# Reshaping a minibinder for a bacterial MarR-type protein

The target was a bacterial HTH marR-type domain-containing protein.

Target sequence: MNPRRAGHEVAWTFLTNHALVLLCLARNPEARMRDVASSVGITERAVQKIVADLEEAGYLTRSRDGRRNRYALHPNTPLRHPLECHKNADSLLALVLEPSK

Starting minibinder sequence: SAIEALLDKNDRYADTIDDAVEDVERARRRGKSKRVRRRVLEAAVDRLRDNTGDDELAADAYDAIYRDLVQ

All structures and effects on binding described here were predicted by computer, not measured.

## Trial 1

The first substitution changed binder arginine 12 to tyrosine. This loop residue had rested against target Arg62. With the change, predicted binding was comparable, so the starting design remained the reference, the best design so far.

Tyr12 kept that contact and added hydrogen bonds with target Glu55 and Arg62, but these brought no evident benefit.

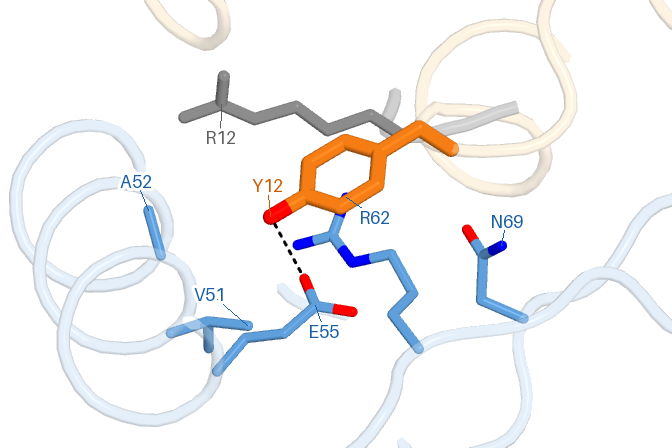
Arginine 12 to tyrosine near target Glu55 and Arg62, with the old side chain gray, the new one orange and target residues blue. In every panel, a dashed line is a polar contact in that particular model; the text follows the consensus of the predictions, so the two can differ.

## Trial 2

In the same binder loop, aspartate 11 changed to leucine. Asp11 had made backbone hydrogen bonds with target Arg62 and Asn69. Introducing leucine decreased predicted affinity, and it was dropped.

The variant could not be placed reliably on the target. A bulky, greasy side chain may have suited this polar spot poorly.

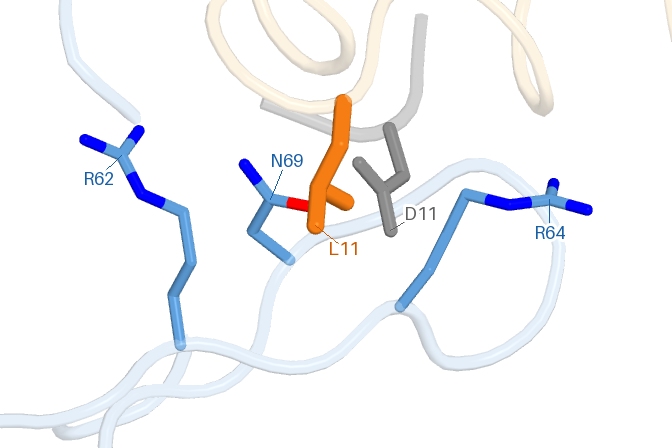
Aspartate 11 to leucine beside target Arg62, Arg64 and Asn69.

## Trial 3

This trial combined aspartate 11 to proline, aspartate 23 to glutamate and aspartate 68 to glutamate. Only Asp11 had steady partners, target Arg62 and Asn69. Against the reference, the trio likely tied on binding and was not kept.

Pro11 retained the backbone hydrogen bond with target Asn69, and neither glutamate made steady contact. The charge at position 11 thus seemed dispensable in this design.

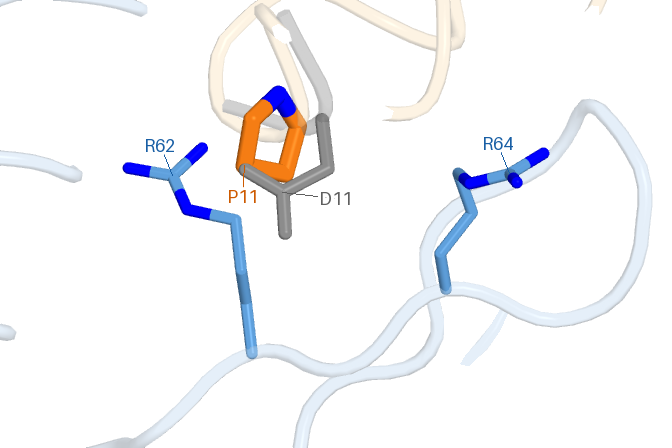
Aspartate 11 to proline near target Arg62 and Arg64.

## Trial 4

Aspartate 11 to glutamate came with alanine 14 to glutamate and aspartate 19 to methionine. Asp11 had bonded with target Arg62 and Asn69, Ala14 had grazed target Arg64, Arg67 and Asn69, and Asp19 had formed salt bridges with target Arg32 and Arg34. The variant's predicted engagement faded sharply, and the reference stood.

No dependable binding arrangement emerged, and this trial alone could not apportion the damage.

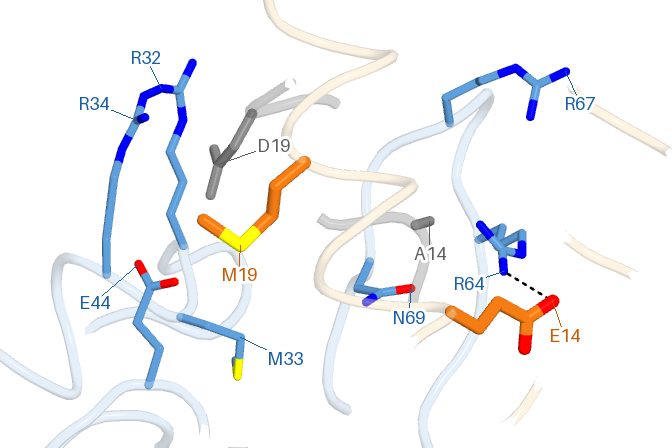
Aspartate 19 to methionine and alanine 14 to glutamate among target Arg32, Arg34, Arg64 and Arg67.

## Trial 5

In the binder's second helix, alanine 14 changed to tryptophan. Alanine had only brushed target Arg64, Arg67 and Asn69. Modelled with the target, the variant was seemingly a weaker binder and was set aside.

Its placement was uncertain. The large indole ring may have needed more room than this site offered.

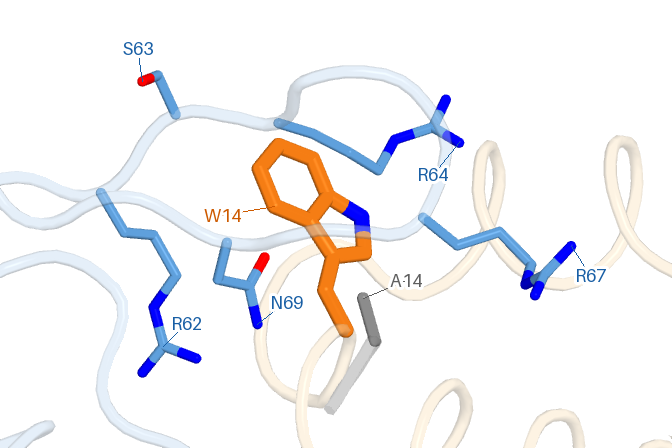
Alanine 14 to tryptophan beside target Arg64, Arg67 and Asn69.

## Trial 6

Next came aspartate 15 to glutamate. Binder Asp15 had formed a salt bridge with target Arg68 and a hydrogen bond to the backbone of target Asn69. The substitution seemed to leave computed affinity lower, so aspartate stayed.

The prediction did not settle on a complex. Since both residues are negative, glutamate's extra carbon probably put the charge out of position.

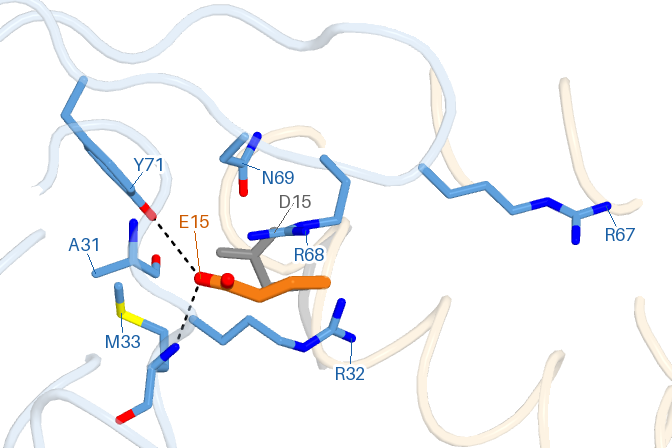
Aspartate 15 to glutamate near target Met33, Arg68 and Asn69.

## Trial 7

Alanine 14 to glutamate was now tried alone, at the binder's light contact with target Arg64, Arg67 and Asn69. With this substitution, binding was predicted to be far poorer, and it was discarded.

There was no trustworthy arrangement to inspect. Nearby arginines might seem to invite an acid, but together with tryptophan, this result suggested that fit mattered more than charge here.

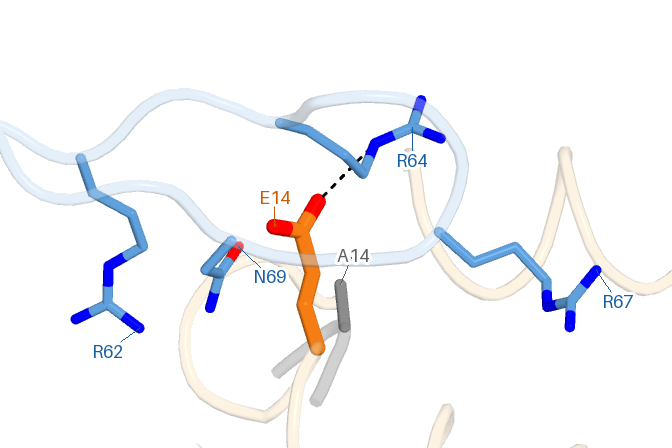
Alanine 14 to glutamate among target Arg62, Arg64, Arg67 and Asn69.

## Trial 8

Binder aspartate 19 changed to proline. Asp19, in the second helix, had paired with target Arg32 and Arg34 while lying near the similarly charged target Glu44. Introducing proline lowered predicted affinity, leaving the reference unchanged.

The binder's position became uncertain. Proline lacks the backbone hydrogen that a helix needs for its bonding pattern, so it may have distorted the contact surface.

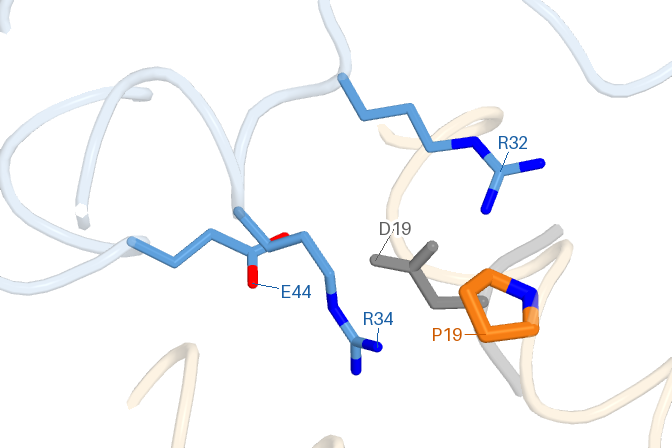
Aspartate 19 to proline near target Arg32, Arg34 and Glu44.

## Trial 9

This trial joined leucine 7 to methionine, aspartate 19 to asparagine and aspartate 68 to glutamate. Leu7, in the first helix, had leaned on target Arg67, and Asp19 had bridged target Arg32 and Arg34 near Glu44. Binder Asp68 had no steady partner. Against the reference, the combination was predicted to win by a wide margin, and all three substitutions entered the new reference.

Met7 lay against target Arg64 and Arg67, making a backbone hydrogen bond with the former. Asn19 hydrogen-bonded to target Arg32 and Arg34, plausibly holding both without repelling Glu44. Binder Glu68 still made no steady contact. Elsewhere, binder Asp18 gained a salt bridge with target Arg68, while binder residues 11 to 13 shed some contacts. No single substitution could be credited.

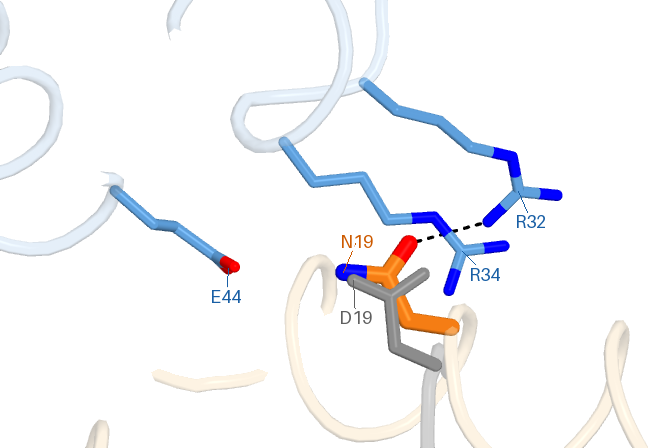
Aspartate 19 to asparagine beside target Arg32, Arg34 and Glu44.

## Trial 10

In the second helix, valine 21 changed to threonine. Valine had sat against target Arg67. The variant's predicted engagement remained steady, and the reference kept valine.

The similarly shaped Thr21 preserved that contact, which probably explained the tie, although binder Met7 no longer rested on target Arg64.

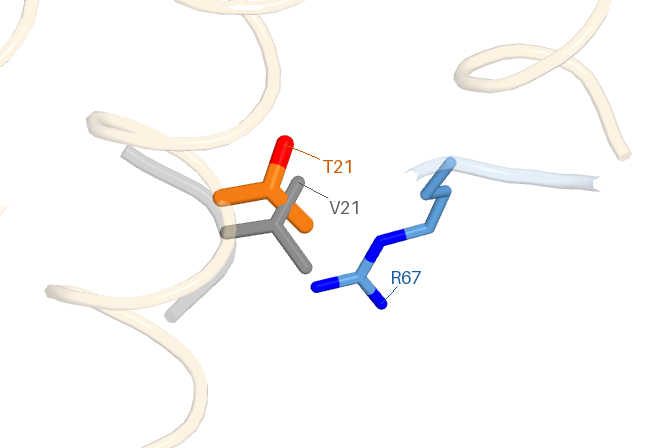
Valine 21 to threonine next to target Arg67.

## Trial 11

Methionine 7 to leucine accompanied threonine 16 to valine and arginine 26 to asparagine. Met7 had contacted target Arg64 and Arg67, Thr16 had hydrogen-bonded to target Gln48, and Arg26 had lain near target Arg34. The modelled variant was seemingly a much weaker binder and was rejected.

It found no reliable position. Losing methionine's reach or threonine's hydroxyl could have contributed, but neither was tested alone.

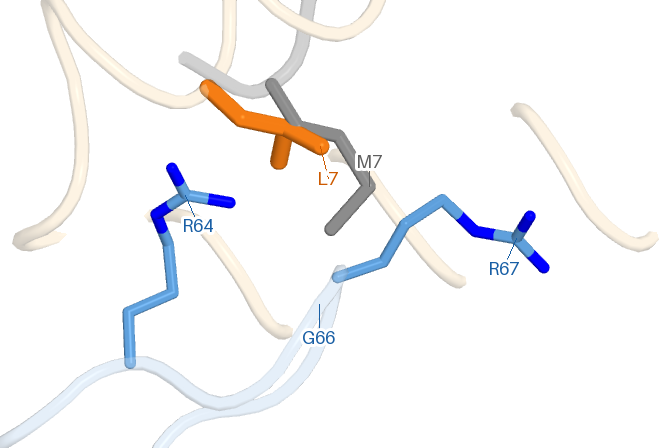
Methionine 7 to leucine near target Arg64, Gly66 and Arg67.

## Trial 12

The substitutions were aspartate 18 to asparagine, asparagine 19 to aspartate and glutamine 71 to serine. Asp18 had paired with target Arg32, Arg67 and Arg68, Asn19 had bonded to target Arg32 and Arg34, and Gln71 had no steady contact. Together they seemed to leave predicted affinity far lower, and none was kept.

Asn18 still touched target Arg67 but lost the salt bridges, while Asp19 put a negative charge back near target Glu44. Shifting the charge by one residue probably hurt, though the effects were not separated.

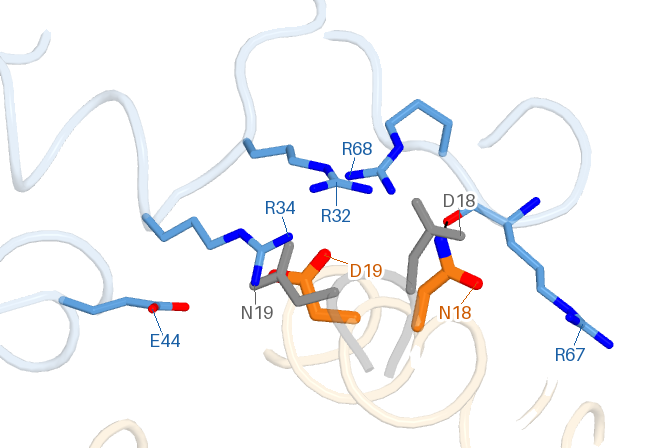
Asparagine 19 to aspartate and aspartate 18 to asparagine among target Arg32, Arg34, Glu44, Arg67 and Arg68.

## Trial 13

In the binder's third helix, arginine 47 changed to serine. Arg47 had made no lasting contact with the target. With serine in place, binding was predicted to be better, and this variant became the reference.

Ser47 had no steady partner either. Binder Asp18 gained a backbone hydrogen bond with target Arg32, but contacts at position 47 did not explain the improvement.

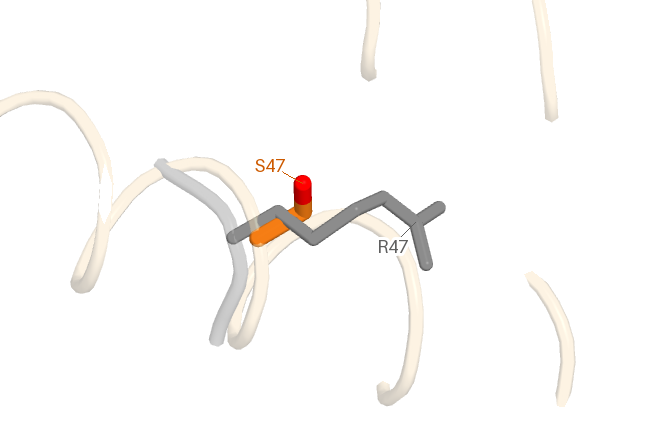
Arginine 47 to serine, with no target residue near enough to draw.

## Trial 14

This trial combined aspartate 11 to glutamate, aspartate 15 to asparagine and glycine 53 to tyrosine. In the current reference, Asp11 paired with target Arg62 and Arg64, Asp15 engaged target Arg68 and the Met33 backbone, and Gly53 skimmed target Arg45. Introducing the three greatly decreased predicted affinity, and they were dropped.

The complex was too uncertain to read. Neutralizing Asp15 or enlarging either loop residue could have been responsible.

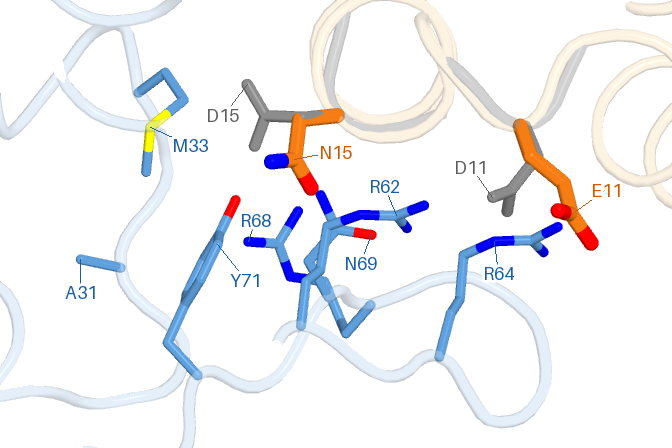
Aspartate 15 to asparagine and aspartate 11 to glutamate, overlaid on the reference's pose near target Met33, Arg62, Arg64 and Arg68.

## Trial 15

Alanine 14 to isoleucine came with asparagine 19 to glutamine and asparagine 51 to glutamine. Ala14 had rested on target Arg64, Asn19 now hydrogen-bonded to target Arg32 and Glu44, and Asn51 also bonded to that glutamate. Against the reference, the set was predicted to lose heavily and went no further.

All three larger residues found additional partners, but binder Met7 lost hold of target Arg64, and binder Asp11 lost its bridge to target Arg62. The added bulk may have displaced more useful contacts.

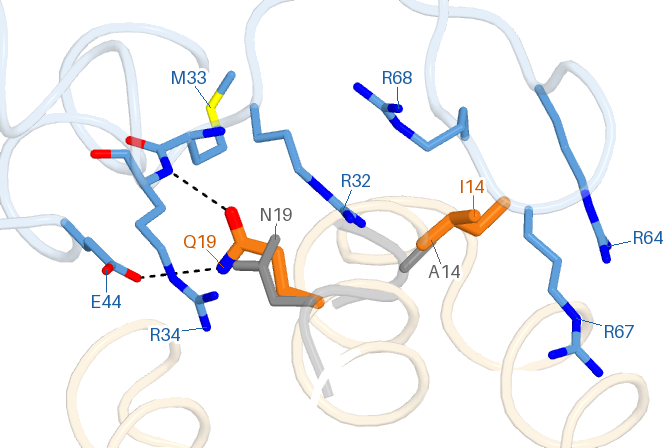
Asparagine 19 to glutamine and alanine 14 to isoleucine among target Arg32, Arg34, Glu44, Arg64 and Arg67.

## Trial 16

The substitutions were aspartate 8 to lysine, aspartate 18 to asparagine and glutamate 25 to glutamine. Each acid had paired with target arginines: Asp8 with Arg64, Asp18 with Arg32, Arg67 and Arg68, and Glu25 with Arg67. The variant's expected engagement faded steeply, so the acids stayed.

No convincing complex was predicted. Removing so much negative charge and adding a lysine probably weakened attraction to this positive surface.

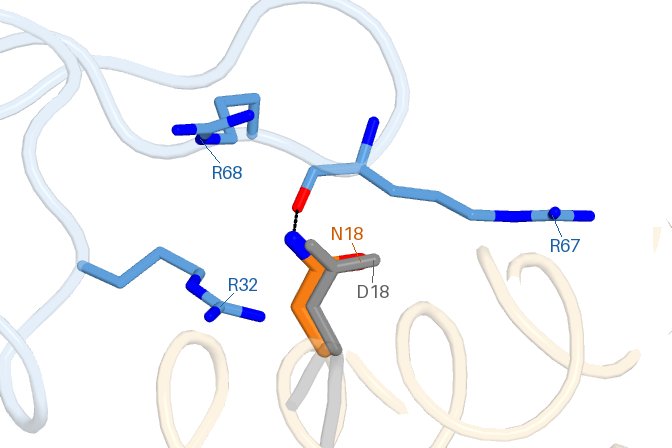
Aspartate 18 to asparagine beside target Arg32, Arg67 and Arg68.

## Trial 17

Asparagine 19 to glutamate was tried alone. Binder Asn19 had hydrogen-bonded to target Arg32 and Glu44 and lain against target Arg34. In the modelled complex, the variant was seemingly a far weaker binder, and asparagine was retained.

Glu19 gained a salt bridge with target Arg34 but sat near the negative Glu44, while binder Asp15 and Asp18 both lost their bridges to target Arg68. Repulsion and extra length plausibly outweighed the new pairing.

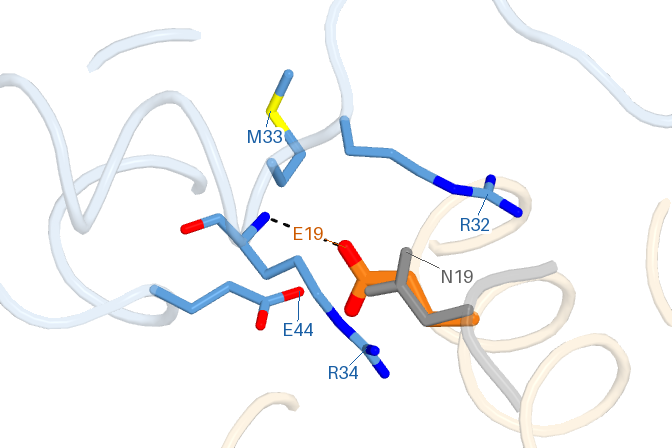
Asparagine 19 to glutamate near target Arg32, Arg34 and Glu44.

## Trial 18

Aspartate 18 to glutamate accompanied aspartate 50 to glutamate and aspartate 54 to asparagine. Asp18 had bridged target Arg32, Arg67 and Arg68, Asp50 had a backbone hydrogen bond with target Arg45, and Asp54 had no steady partner. The set seemed to leave computed affinity much lower and was discarded.

Glu18 kept a salt bridge only with target Arg67, and neither Glu50 nor Asn54 made steady contact. The longer acid at 18 may have fitted the arginine cluster poorly, though it was not tested alone.

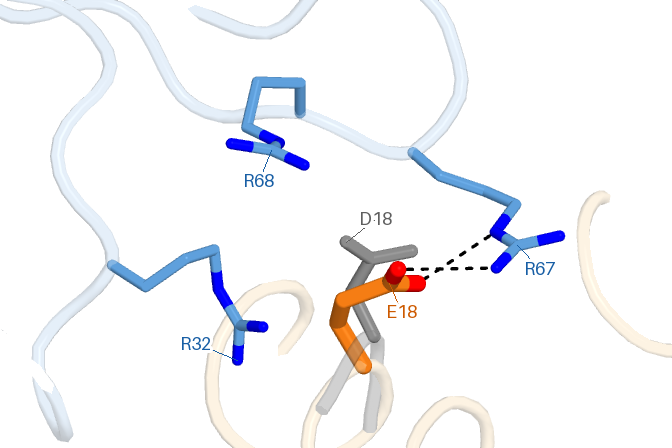
Aspartate 18 to glutamate among target Arg32, Arg67 and Arg68.

## Trial 19

This trial joined alanine 14 to lysine, aspartate 15 to asparagine and aspartate 23 to glycine. Ala14 had touched target Arg64, Asp15 had engaged target Met33 and Arg68, and Asp23 now paired with target Arg34. With these substitutions, binding was predicted to be far poorer, and the reference held.

The variant had no dependable placement. A lysine among arginines, lost acids and a helix-loosening glycine were all plausible causes.

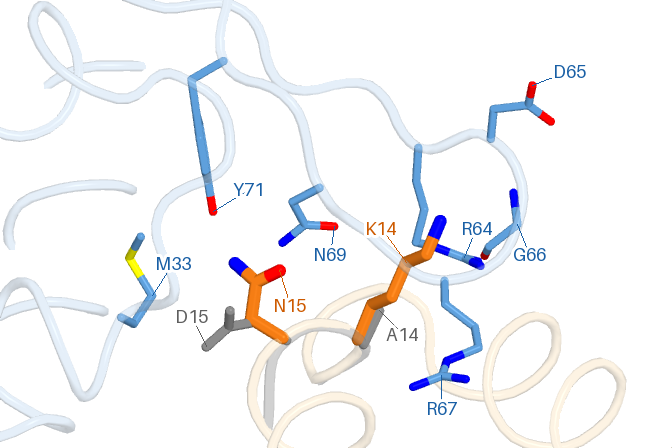
Aspartate 15 to asparagine and alanine 14 to lysine, overlaid on the reference's pose near target Met33, Arg64, Arg67 and Asn69.

## What the predictions favored

The best design came from trial 13 and was predicted to bind far better than the start. It carried leucine 7 to methionine, aspartate 19 to asparagine, arginine 47 to serine and aspartate 68 to glutamate.

Final sequence: SAIEALMDKNDRYADTIDNAVEDVERARRRGKSKRVRRRVLEAAVDSLRDNTGDDELAADAYDAIYRELVQ

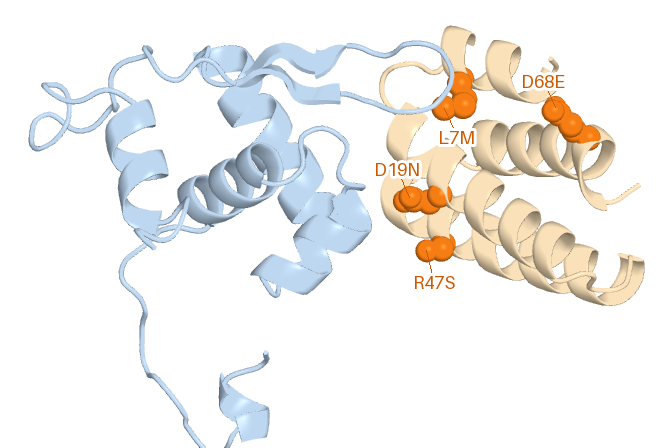
The final complex, with the target pale blue, the binder pale orange and side chains that differ from the start as orange spheres.

The predictions favored precisely placed acids facing the target's arginines, mostly from the binder's second helix. Short aspartates suited positions 15 and 18, with Asp15 meeting target Met33 and Arg68, and Asp18 bridging target Arg32, Arg67 and Arg68. Binder Asp8, Asp11, Asp23 and Glu25 supplied the surrounding salt bridges.

Neutral polar residues completed the network: binder Asn19 linked the oppositely charged target Arg32 and Glu44, Asn51 also bonded to target Glu44, and Thr16 met target Gln48. Binder Met7 and Val21 lay against target Arg67, with threonine tolerated at 21. Several of these preferences rested on combined substitutions and so remained tentative.

The clearest predicted liabilities were bulk at binder position 14, leucine at 11, a longer acid at 15, and proline or glutamate at 19. Even on this arginine-rich surface, the predictions favored a small alanine at 14 and a neutral asparagine at 19 over more negative charge.